User: The target is a DNA-binding protein from Alphaproteobacteria, possibly a single domain of it: MCQIFAGQDPDRYESHTRRLRLNGQSTSIRLENSFWEIIDELAEKEGVSSPVFISTLHSEVLELRGEVPNFTSLLRCACLIHMDQSGAPSAKPVTAFGSERIHL

The starting binder is this nanobody: EVQLVESGGGVVQPGGSLRLSCVASRIIVRGNAMAWYRQTPGNQRDWLATIFSSGRTTYADSVKGRFTVSRDNAKNTVYLQMNSLRPEDTALYYCRDKSYDYWGQGTLVTVSS

In silico complex, binder last:
Amino acid sequence: MCQIFAGQDPDRYESHTRRLRLNGQSTSIRLENSFWEIIDELAEKEGVSSPVFISTLHSEVLELRGEVPNFTSLLRCACLIHMDQSGAPSAKPVTAFGSERIHL
Amino acid sequence: EVQLVESGGGVVQPGGSLRLSCVASRIIVRGNAMAWYRQTPGNQRDWLATIFSSGRTTYADSVKGRFTVSRDNAKNTVYLQMNSLRPEDTALYYCRDKSYDYWGQGTLVTVSS
Repeated sequence: MCQIFAGQDPDRYESHTRRLRLNGQSTSIRLENSFWEIIDELAEKEGVSSPVFISTLHSEVLELRGEVPNFTSLLRCACLIHMDQSGAPSAKPVTAFGSERIHL
Repeated sequence: EVQLVESGGGVVQPGGSLRLSCVASRIIVRGNAMAWYRQTPGNQRDWLATIFSSGRTTYADSVKGRFTVSRDNAKNTVYLQMNSLRPEDTALYYCRDKSYDYWGQGTLVTVSS
């Protein structure tokens, strides 16, 4: 059994629900604590609170695609994109990724 | 009702130290990004420091090395230890839960001779 996986703090994968107002709708989002921490970090990098970050992202998806199915899954995938960007191998500065909300 | 209540403000001399406390009720700080801000009259609130659920901390350049944010989950409390205080640190200090976007009422810190 790999201690890195099996021995991790259970709090990391415990889920919690946050209630948010997304484009005029009261919405509950349930995510694992590890993802909530990444979301809080992303919001801080954008200079906003987490509810503002999430609602802005929700509005951007709605504008781009006309609907927002599976928003919770989108949030998890956004966290994975962030982790990939954080692991960049080059010593050179990383330029803007192409999202209006993510800048160097 | 969720409440964040700051305390520990007061009058100190330059070079002195203070520890501010922020006690949360009806919300648990353990899983949240908690932050400290300050405000002088006529200005916007300035971000100072954040503590994330993991315990990782970030600081504004103006206070890095002088201020330390910490958390006691058993007491549902966030602290700001302020050292080497300067007259410029005179302000109303606010606690904020950035995960849910709640603010406290503020505690006044005055640094004067």

Where do they meet?

Expert: Every structure and outcome here is a model's prediction of the interface, not a laboratory measurement. Numbering is sequential along each chain, with no antibody scheme.

The site centres on an acidic target helix carrying Glu37, Asp40, Glu41 and Glu44. Nearby are a strand with His16 and Arg18, and the stretch from Ser49 to Pro51, where a loop enters another helix. Of the nanobody's three binding loops, CDR2 faces the acidic helix, CDR1 lies near target Arg18 and Asp40, and CDR3 reaches all three regions. Each mutant is compared with the parent sequence, meaning the best design so far.

User: What does F52N+D101Y do?

Expert: In CDR2, Phe52 rests against target Asp40, Glu41 and Glu44. In CDR3, Asp101 hydrogen-bonds to target Ser49 and contacts Pro51. Predicted binding is far weaker, and the mutant has no reliable placement. Losing either the ring or the hydrogen bond could be responsible.

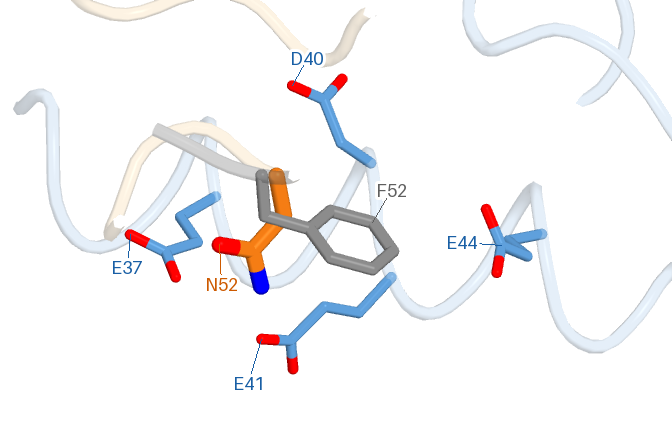
F52N is overlaid on the parent's pose near target Glu37, Asp40, Glu41 and Glu44, with the old side chain gray, the new orange and target residues blue. These views use one predicted model apiece and draw its polar contacts as dashes; the text follows the consensus of the predictions, so the two can differ.

User: What about T50N+K98R?

Expert: Both binder residues engage target Glu44, Thr50 of CDR2 by a hydrogen bond and Lys98 of CDR3 by a salt bridge. The lysine's backbone also bonds to that of target Ser50. This mutant scores far below the parent sequence, and its position is uncertain. Polarity and charge are preserved, so side-chain shape may matter around this glutamate.

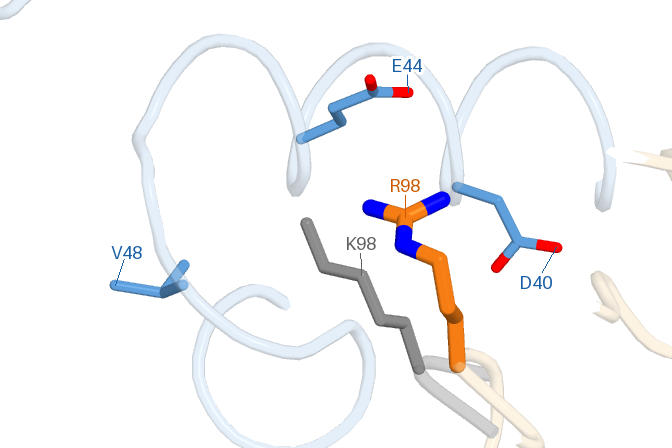
K98R is shown with target Asp40, Glu44 and Val48.

User: How does S53E+R56K fare?

Expert: Within CDR2, Ser53 hydrogen-bonds to target Glu37, and Arg56 forms a salt bridge with target Glu41. The calculation strongly disfavors the pair and gives no dependable arrangement. A glutamate may be repelled by the acidic helix, or lysine may fail to reproduce arginine's contacts.

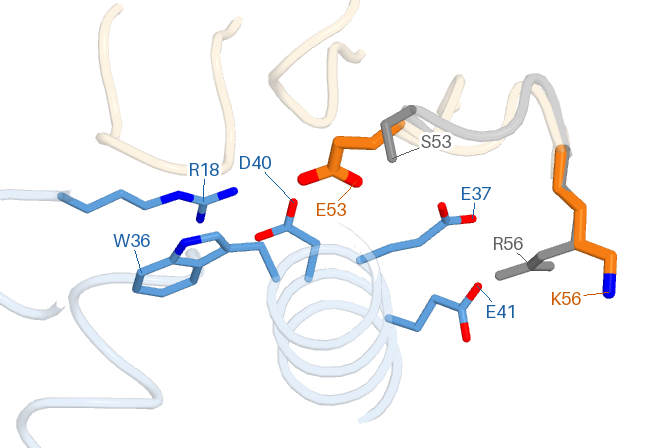
S53E+R56K is overlaid on the parent's pose near target Glu37, Asp40 and Glu41.

User: And F52K alone?

Expert: This replaces the binder ring lying across target Asp40, Glu41 and Glu44. It is predicted to weaken binding greatly, leaving no trustworthy contacts to inspect. A positive charge seems a natural partner for three acids, but apparently cannot substitute for a broad, flat packing surface.

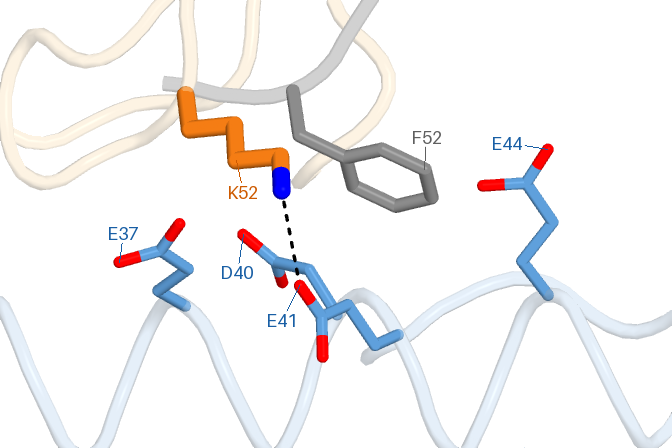
F52K appears beside target Glu37, Asp40, Glu41 and Glu44.

User: What happens with F52A?

Expert: The same ring on the acidic helix is cut back to a methyl group. Predicted binding is much weaker, with no settled placement. Since alanine adds neither charge nor bulk, the missing ring is the likely cause. Even charged residues have carbon segments for an aromatic group to rest on.

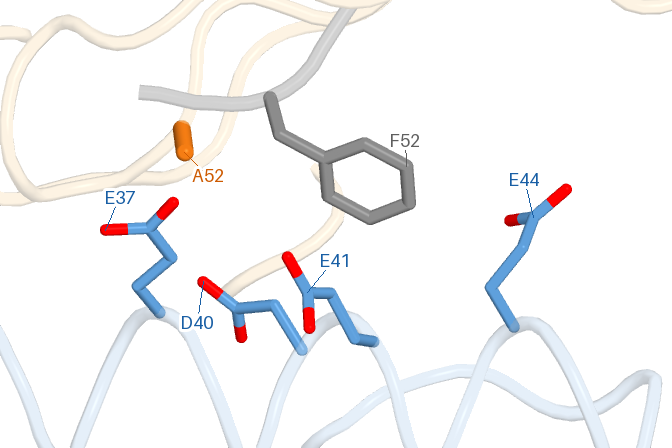
F52A is drawn with target Glu37, Asp40, Glu41 and Glu44.

User: What does G31L do?

Expert: Gly31 in CDR1 only grazes target Arg18 and Asp40. The mutant scores far above the parent sequence and takes its place. Leu31 lies against target His16, its backbone hydrogen-bonds to target Arg18, and binder Phe52 gains contact with target Glu37. Leucine probably anchors the loop on a strand surface that glycine leaves unused.

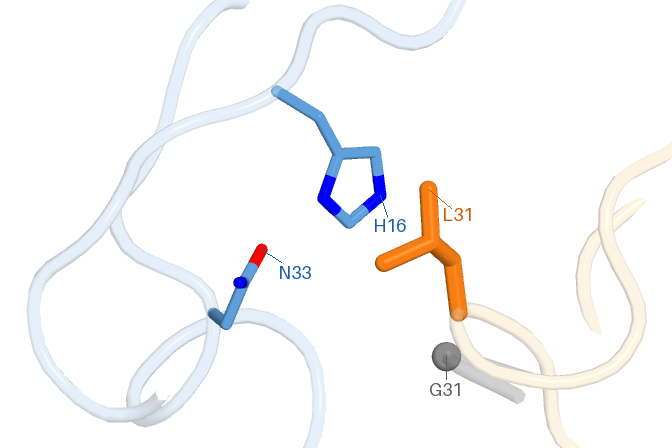
G31L is shown with target His16 and Asn33.

User: With Leu31 in place, what about N32T+R56Y?

Expert: Asn32 in CDR1 brushes target Arg18 and Asp40, while binder Arg56 pairs with target Glu41. The combination is computed to be highly unfavorable. Thr32 only skims target Asp40, and Tyr56 trades the salt bridge for contact with target Phe97. Binder Phe52 also loses target Glu37, and binder Ser99 loses a hydrogen bond that the parent sequence makes to target Arg18. The lost charge pair is a plausible cause, though neither replacement is isolated.

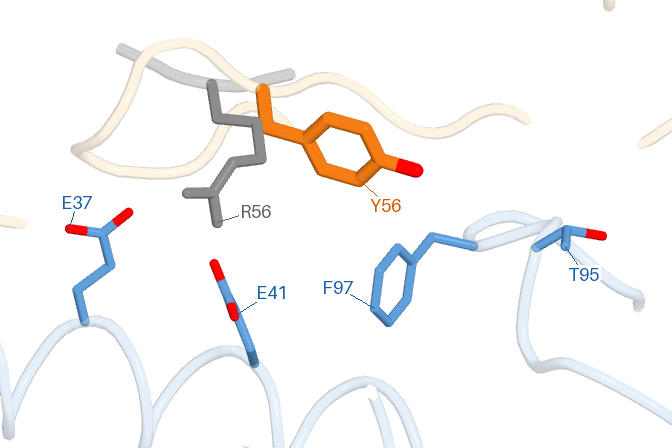
R56Y appears with target Glu37, Glu41, Thr95 and Phe97.

User: How does Y100V compare?

Expert: Tyr100 in CDR3 leans on target Arg18. Valine is predicted to weaken binding sharply, and the complex becomes ill-defined. Aromatic rings pair well with arginine's flat, charged end, which a short, branched side chain probably cannot cover.

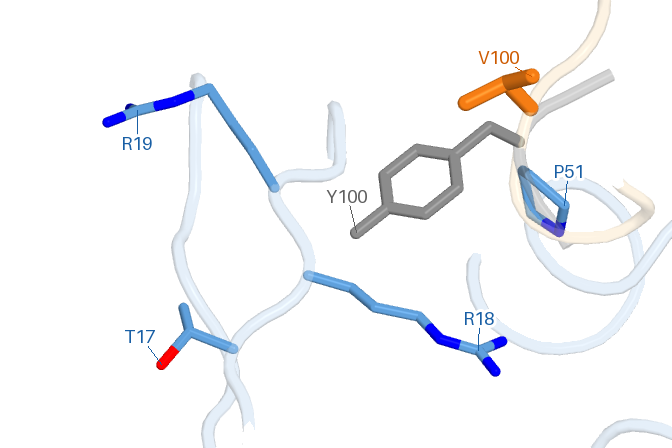
Y100V is drawn with target Thr17, Arg18, Arg19 and Pro51.

User: And T50Q+S99G?

Expert: Binder Thr50 hydrogen-bonds to target Glu44, and Ser99 in CDR3 bonds to both target Arg18 and Asp40. The mutant scores far below the parent sequence and cannot be placed with confidence. Glutamine may be too long, while glycine removes a hydroxyl and could loosen the loop.

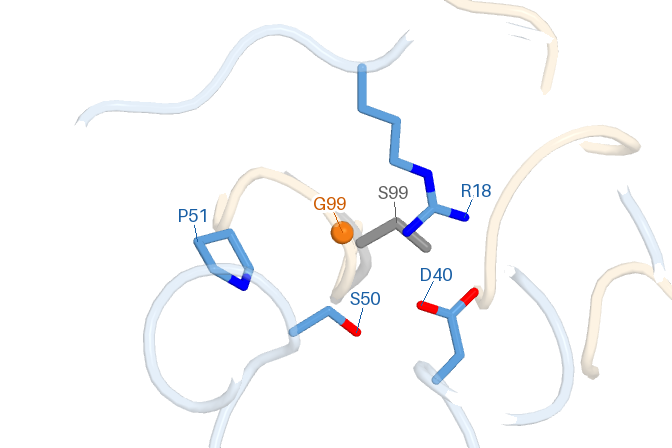
S99G is overlaid on the parent's pose near target Arg18, Asp40, Ser50 and Pro51.

User: What comes of F52Y+S53V?

Expert: Binder Phe52 now touches target Glu37, Asp40, Glu41 and Glu44, and its neighbour Ser53 bonds to target Glu37. These replacements are heavily disfavored by the calculation, and no clear binding geometry emerges. Both add bulk where the fit may already be close, so this does not show whether tyrosine alone is tolerated.

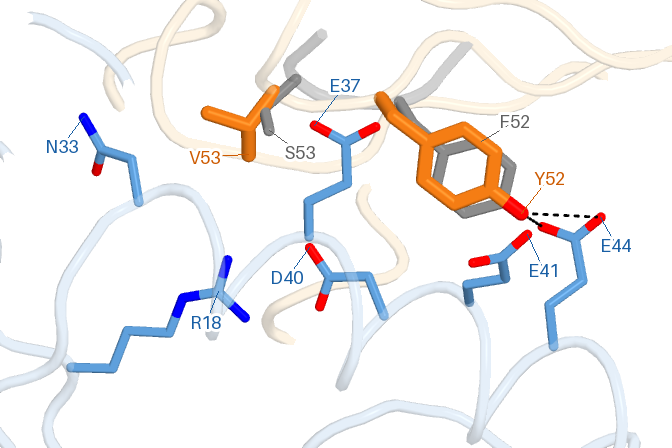
F52Y+S53V is shown with target Glu37, Asp40, Glu41 and Glu44.

User: What about L31S+N32D?

Expert: Binder Leu31 engages target His16 and Arg18, while binder Asn32 lightly touches target Arg18 and Asp40. Predicted binding is far weaker. Both new residues make only glancing contact with that arginine and aspartate. Losing the leucine anchor may suffice to explain this, though an added acid near target Asp40 could contribute.

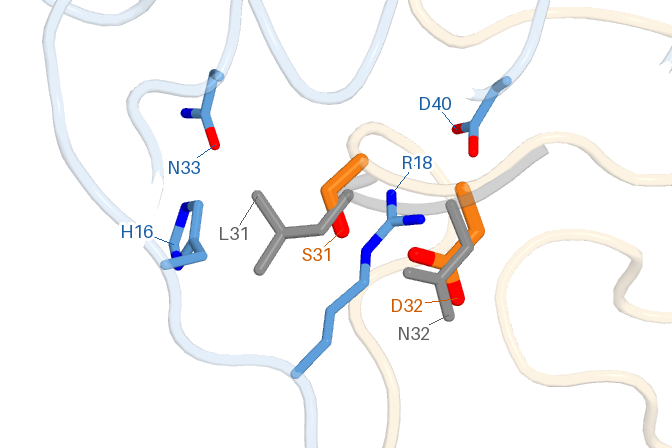
L31S+N32D appears with target His16, Arg18, Asn33 and Asp40.

User: How does S53A fare?

Expert: Binder Ser53, which hydrogen-bonds to target Glu37, loses its hydroxyl. The mutant scores about level with the parent sequence, which is retained. Ala53 bonds to the same glutamate through its backbone, suggesting that the hydroxyl is dispensable. A contact in a model does not prove that a side chain is needed.

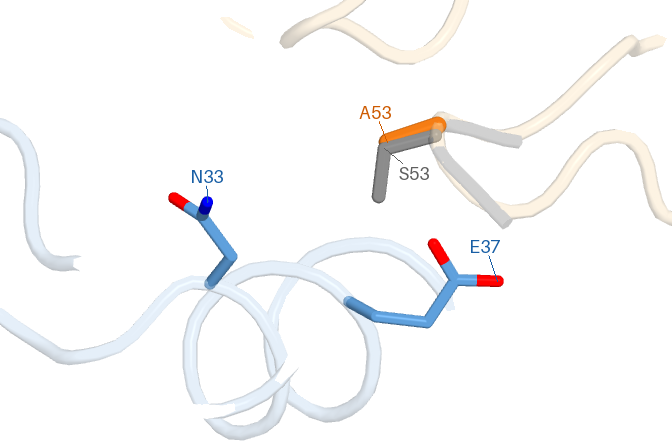
S53A is drawn beside target Asn33 and Glu37.

User: And S53T+D101H?

Expert: Binder Ser53 bonds to target Glu37, and binder Asp101 to target Ser49. Together the replacements are computed to be very unfavorable, with the nanobody's position unresolved. Threonine's branch might crowd a spot that accepts serine or alanine, or histidine might fit poorly in place of aspartate.

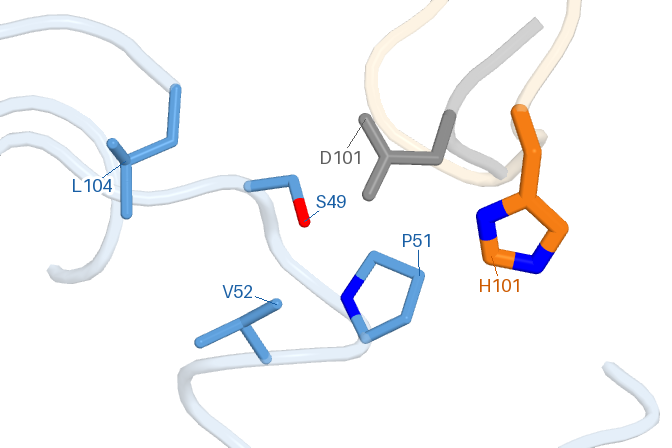
D101H is overlaid on the parent's pose near target Ser49, Pro51 and Val52.

User: What does S99G+D101S do?

Expert: Both are in CDR3, where Ser99 bridges target Arg18 and Asp40 and Asp101 holds target Ser49. The pair is predicted to weaken binding severely, and no credible docking results. The loop probably loses polar attachments, but each replacement's share is unknown.

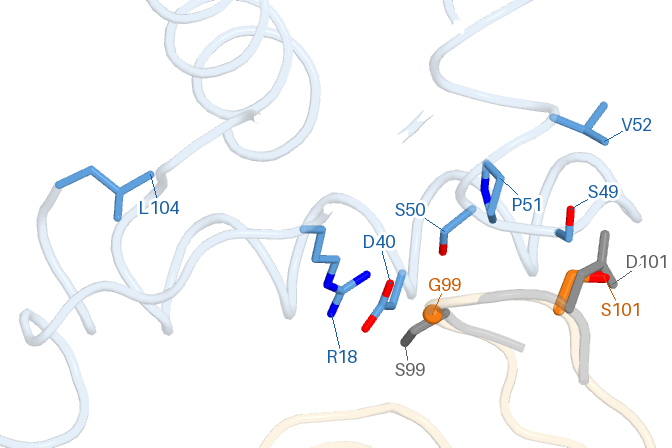
S99G+D101S is shown with target Arg18, Asp40, Ser49 and Pro51.

User: What happens with L31I?

Expert: Binder Leu31 sits against target His16, with a backbone bond to target Arg18. Its isomer scores far below it. Ile31 keeps no consistent contact with the target, so hydrophobicity alone seems insufficient. Branching next to the backbone may prevent the fit that leucine achieves.

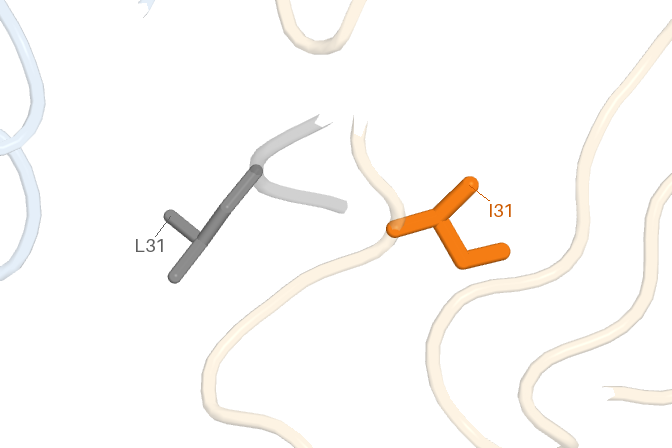
L31I is shown with the parent binder overlaid on the mutant's pose and no target residue near enough to draw.

User: And L31S by itself?

Expert: The same leucine, with its hold on target His16 and Arg18, becomes small and polar. Predicted binding is much weaker. Ser31 scarcely reaches either partner, so the loss needs no accompanying N32D. Glycine, isoleucine and serine together suggest that both leucine's reach and its shape matter.

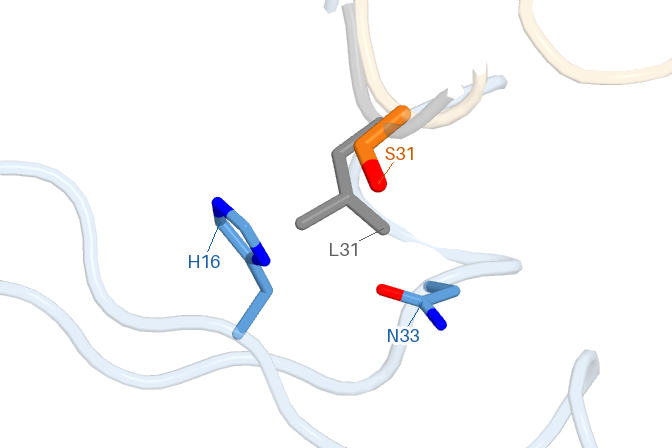
L31S appears beside target His16 and Asn33.

User: How about S54T+R56G?

Expert: In CDR2, Ser54 bonds to target Glu37 through both backbone and side chain, and Arg56 pairs with target Glu41. The calculation strongly disfavors this mutant and leaves its orientation in doubt. Glycine cannot form the salt bridge, and threonine may disturb the hydrogen bonds; either could account for the result.

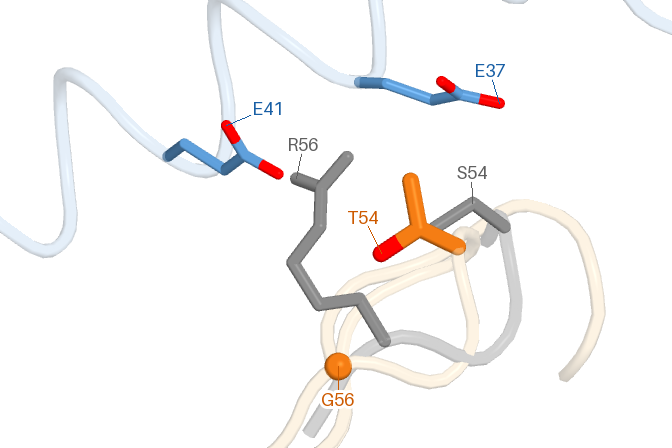
S54T+R56G is drawn with target Glu37 and Glu41.

User: What does I28D+N32S do?

Expert: In CDR1, Ile28 has no persistent target contact, and Asn32 only brushes target Arg18 and Asp40. The pair is predicted to strengthen binding, and this mutant becomes the parent sequence. Neither new residue touches the target consistently, so the contacts do not explain the gain, and neither replacement can take the credit alone.

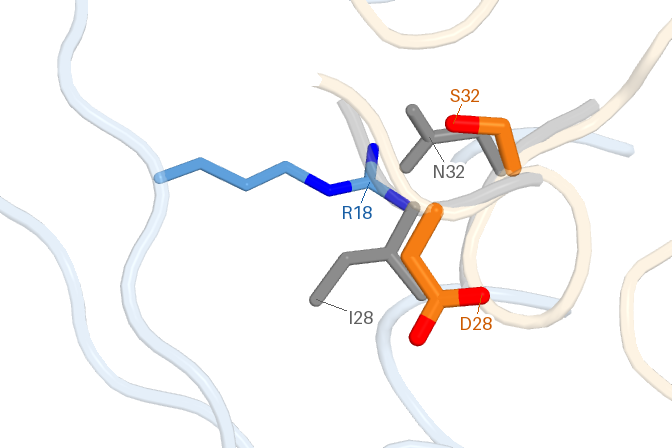
I28D+N32S is shown with target Arg18.

User: What about S99V?

Expert: Binder Ser99 hydrogen-bonds to target Arg18 and Asp40. Valine is computed to be highly unfavorable. It touches the arginine but makes neither bond. Binder Leu31 also loses its backbone bond to target Arg18, and binder Asp101 loses contact with target Pro51. The serine hydroxyl may therefore help organize the surrounding interface.

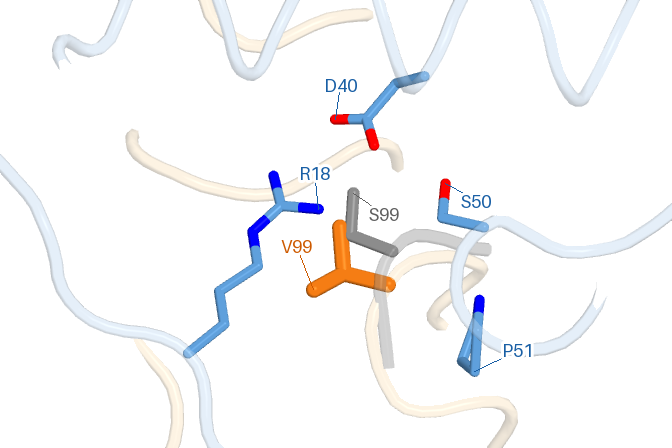
S99V appears with target Arg18, Asp40, Ser50 and Pro51.

User: Which design is best overall?

Expert: The one carrying I28D+G31L+N32S, which scores far above the starting nanobody: EVQLVESGGGVVQPGGSLRLSCVASRIDVRLSAMAWYRQTPGNQRDWLATIFSSGRTTYADSVKGRFTVSRDNAKNTVYLQMNSLRPEDTALYYCRDKSYDYWGQGTLVTVSS

Its interface is confidently predicted. It also includes a salt bridge from binder Arg30 to target Asp11, and contact between the binder's framework Trp47 and target Glu44.

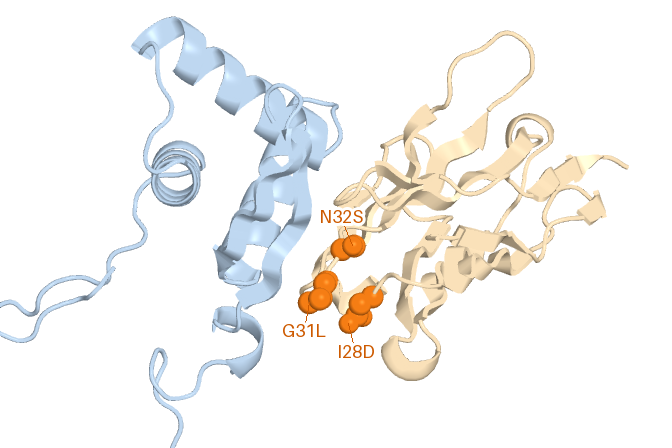
The whole final complex has the target in pale blue, the binder in pale orange and side chains that differ from the start as orange spheres.

User: What does this target want from a binder?

Expert: The predictions favor closely fitted packing surrounded by polar contacts. On the target's strand, they favor binder Leu31 against His16 and the ring of binder Tyr100 against Arg18. Across the acidic helix they favor the aromatic binder Phe52, with positive charges at binder Arg56 and Lys98 meeting target Glu41 and Glu44.

Short polar side chains complete the modelled interface: binder Ser99 links target Arg18 and Asp40, binder Ser54 meets target Glu37, binder Thr50 and Thr58 meet target Glu44, and binder Asp101 meets target Ser49. Binder position 53 accepts serine or alanine, and binder Asp28 with Ser32 is favored as a pair, for unclear reasons.

The evidence is firmest for the binder's Leu31, Phe52, Ser99 and Tyr100, where single replacements isolate large effects. The calculation disfavors giving up either ring, even for a complementary charge at position 52, shrinking or reshaping the leucine, and making Ser99 hydrophobic. Paired replacements also caution against disturbing the salt bridges or enlarging the small CDR2 residues.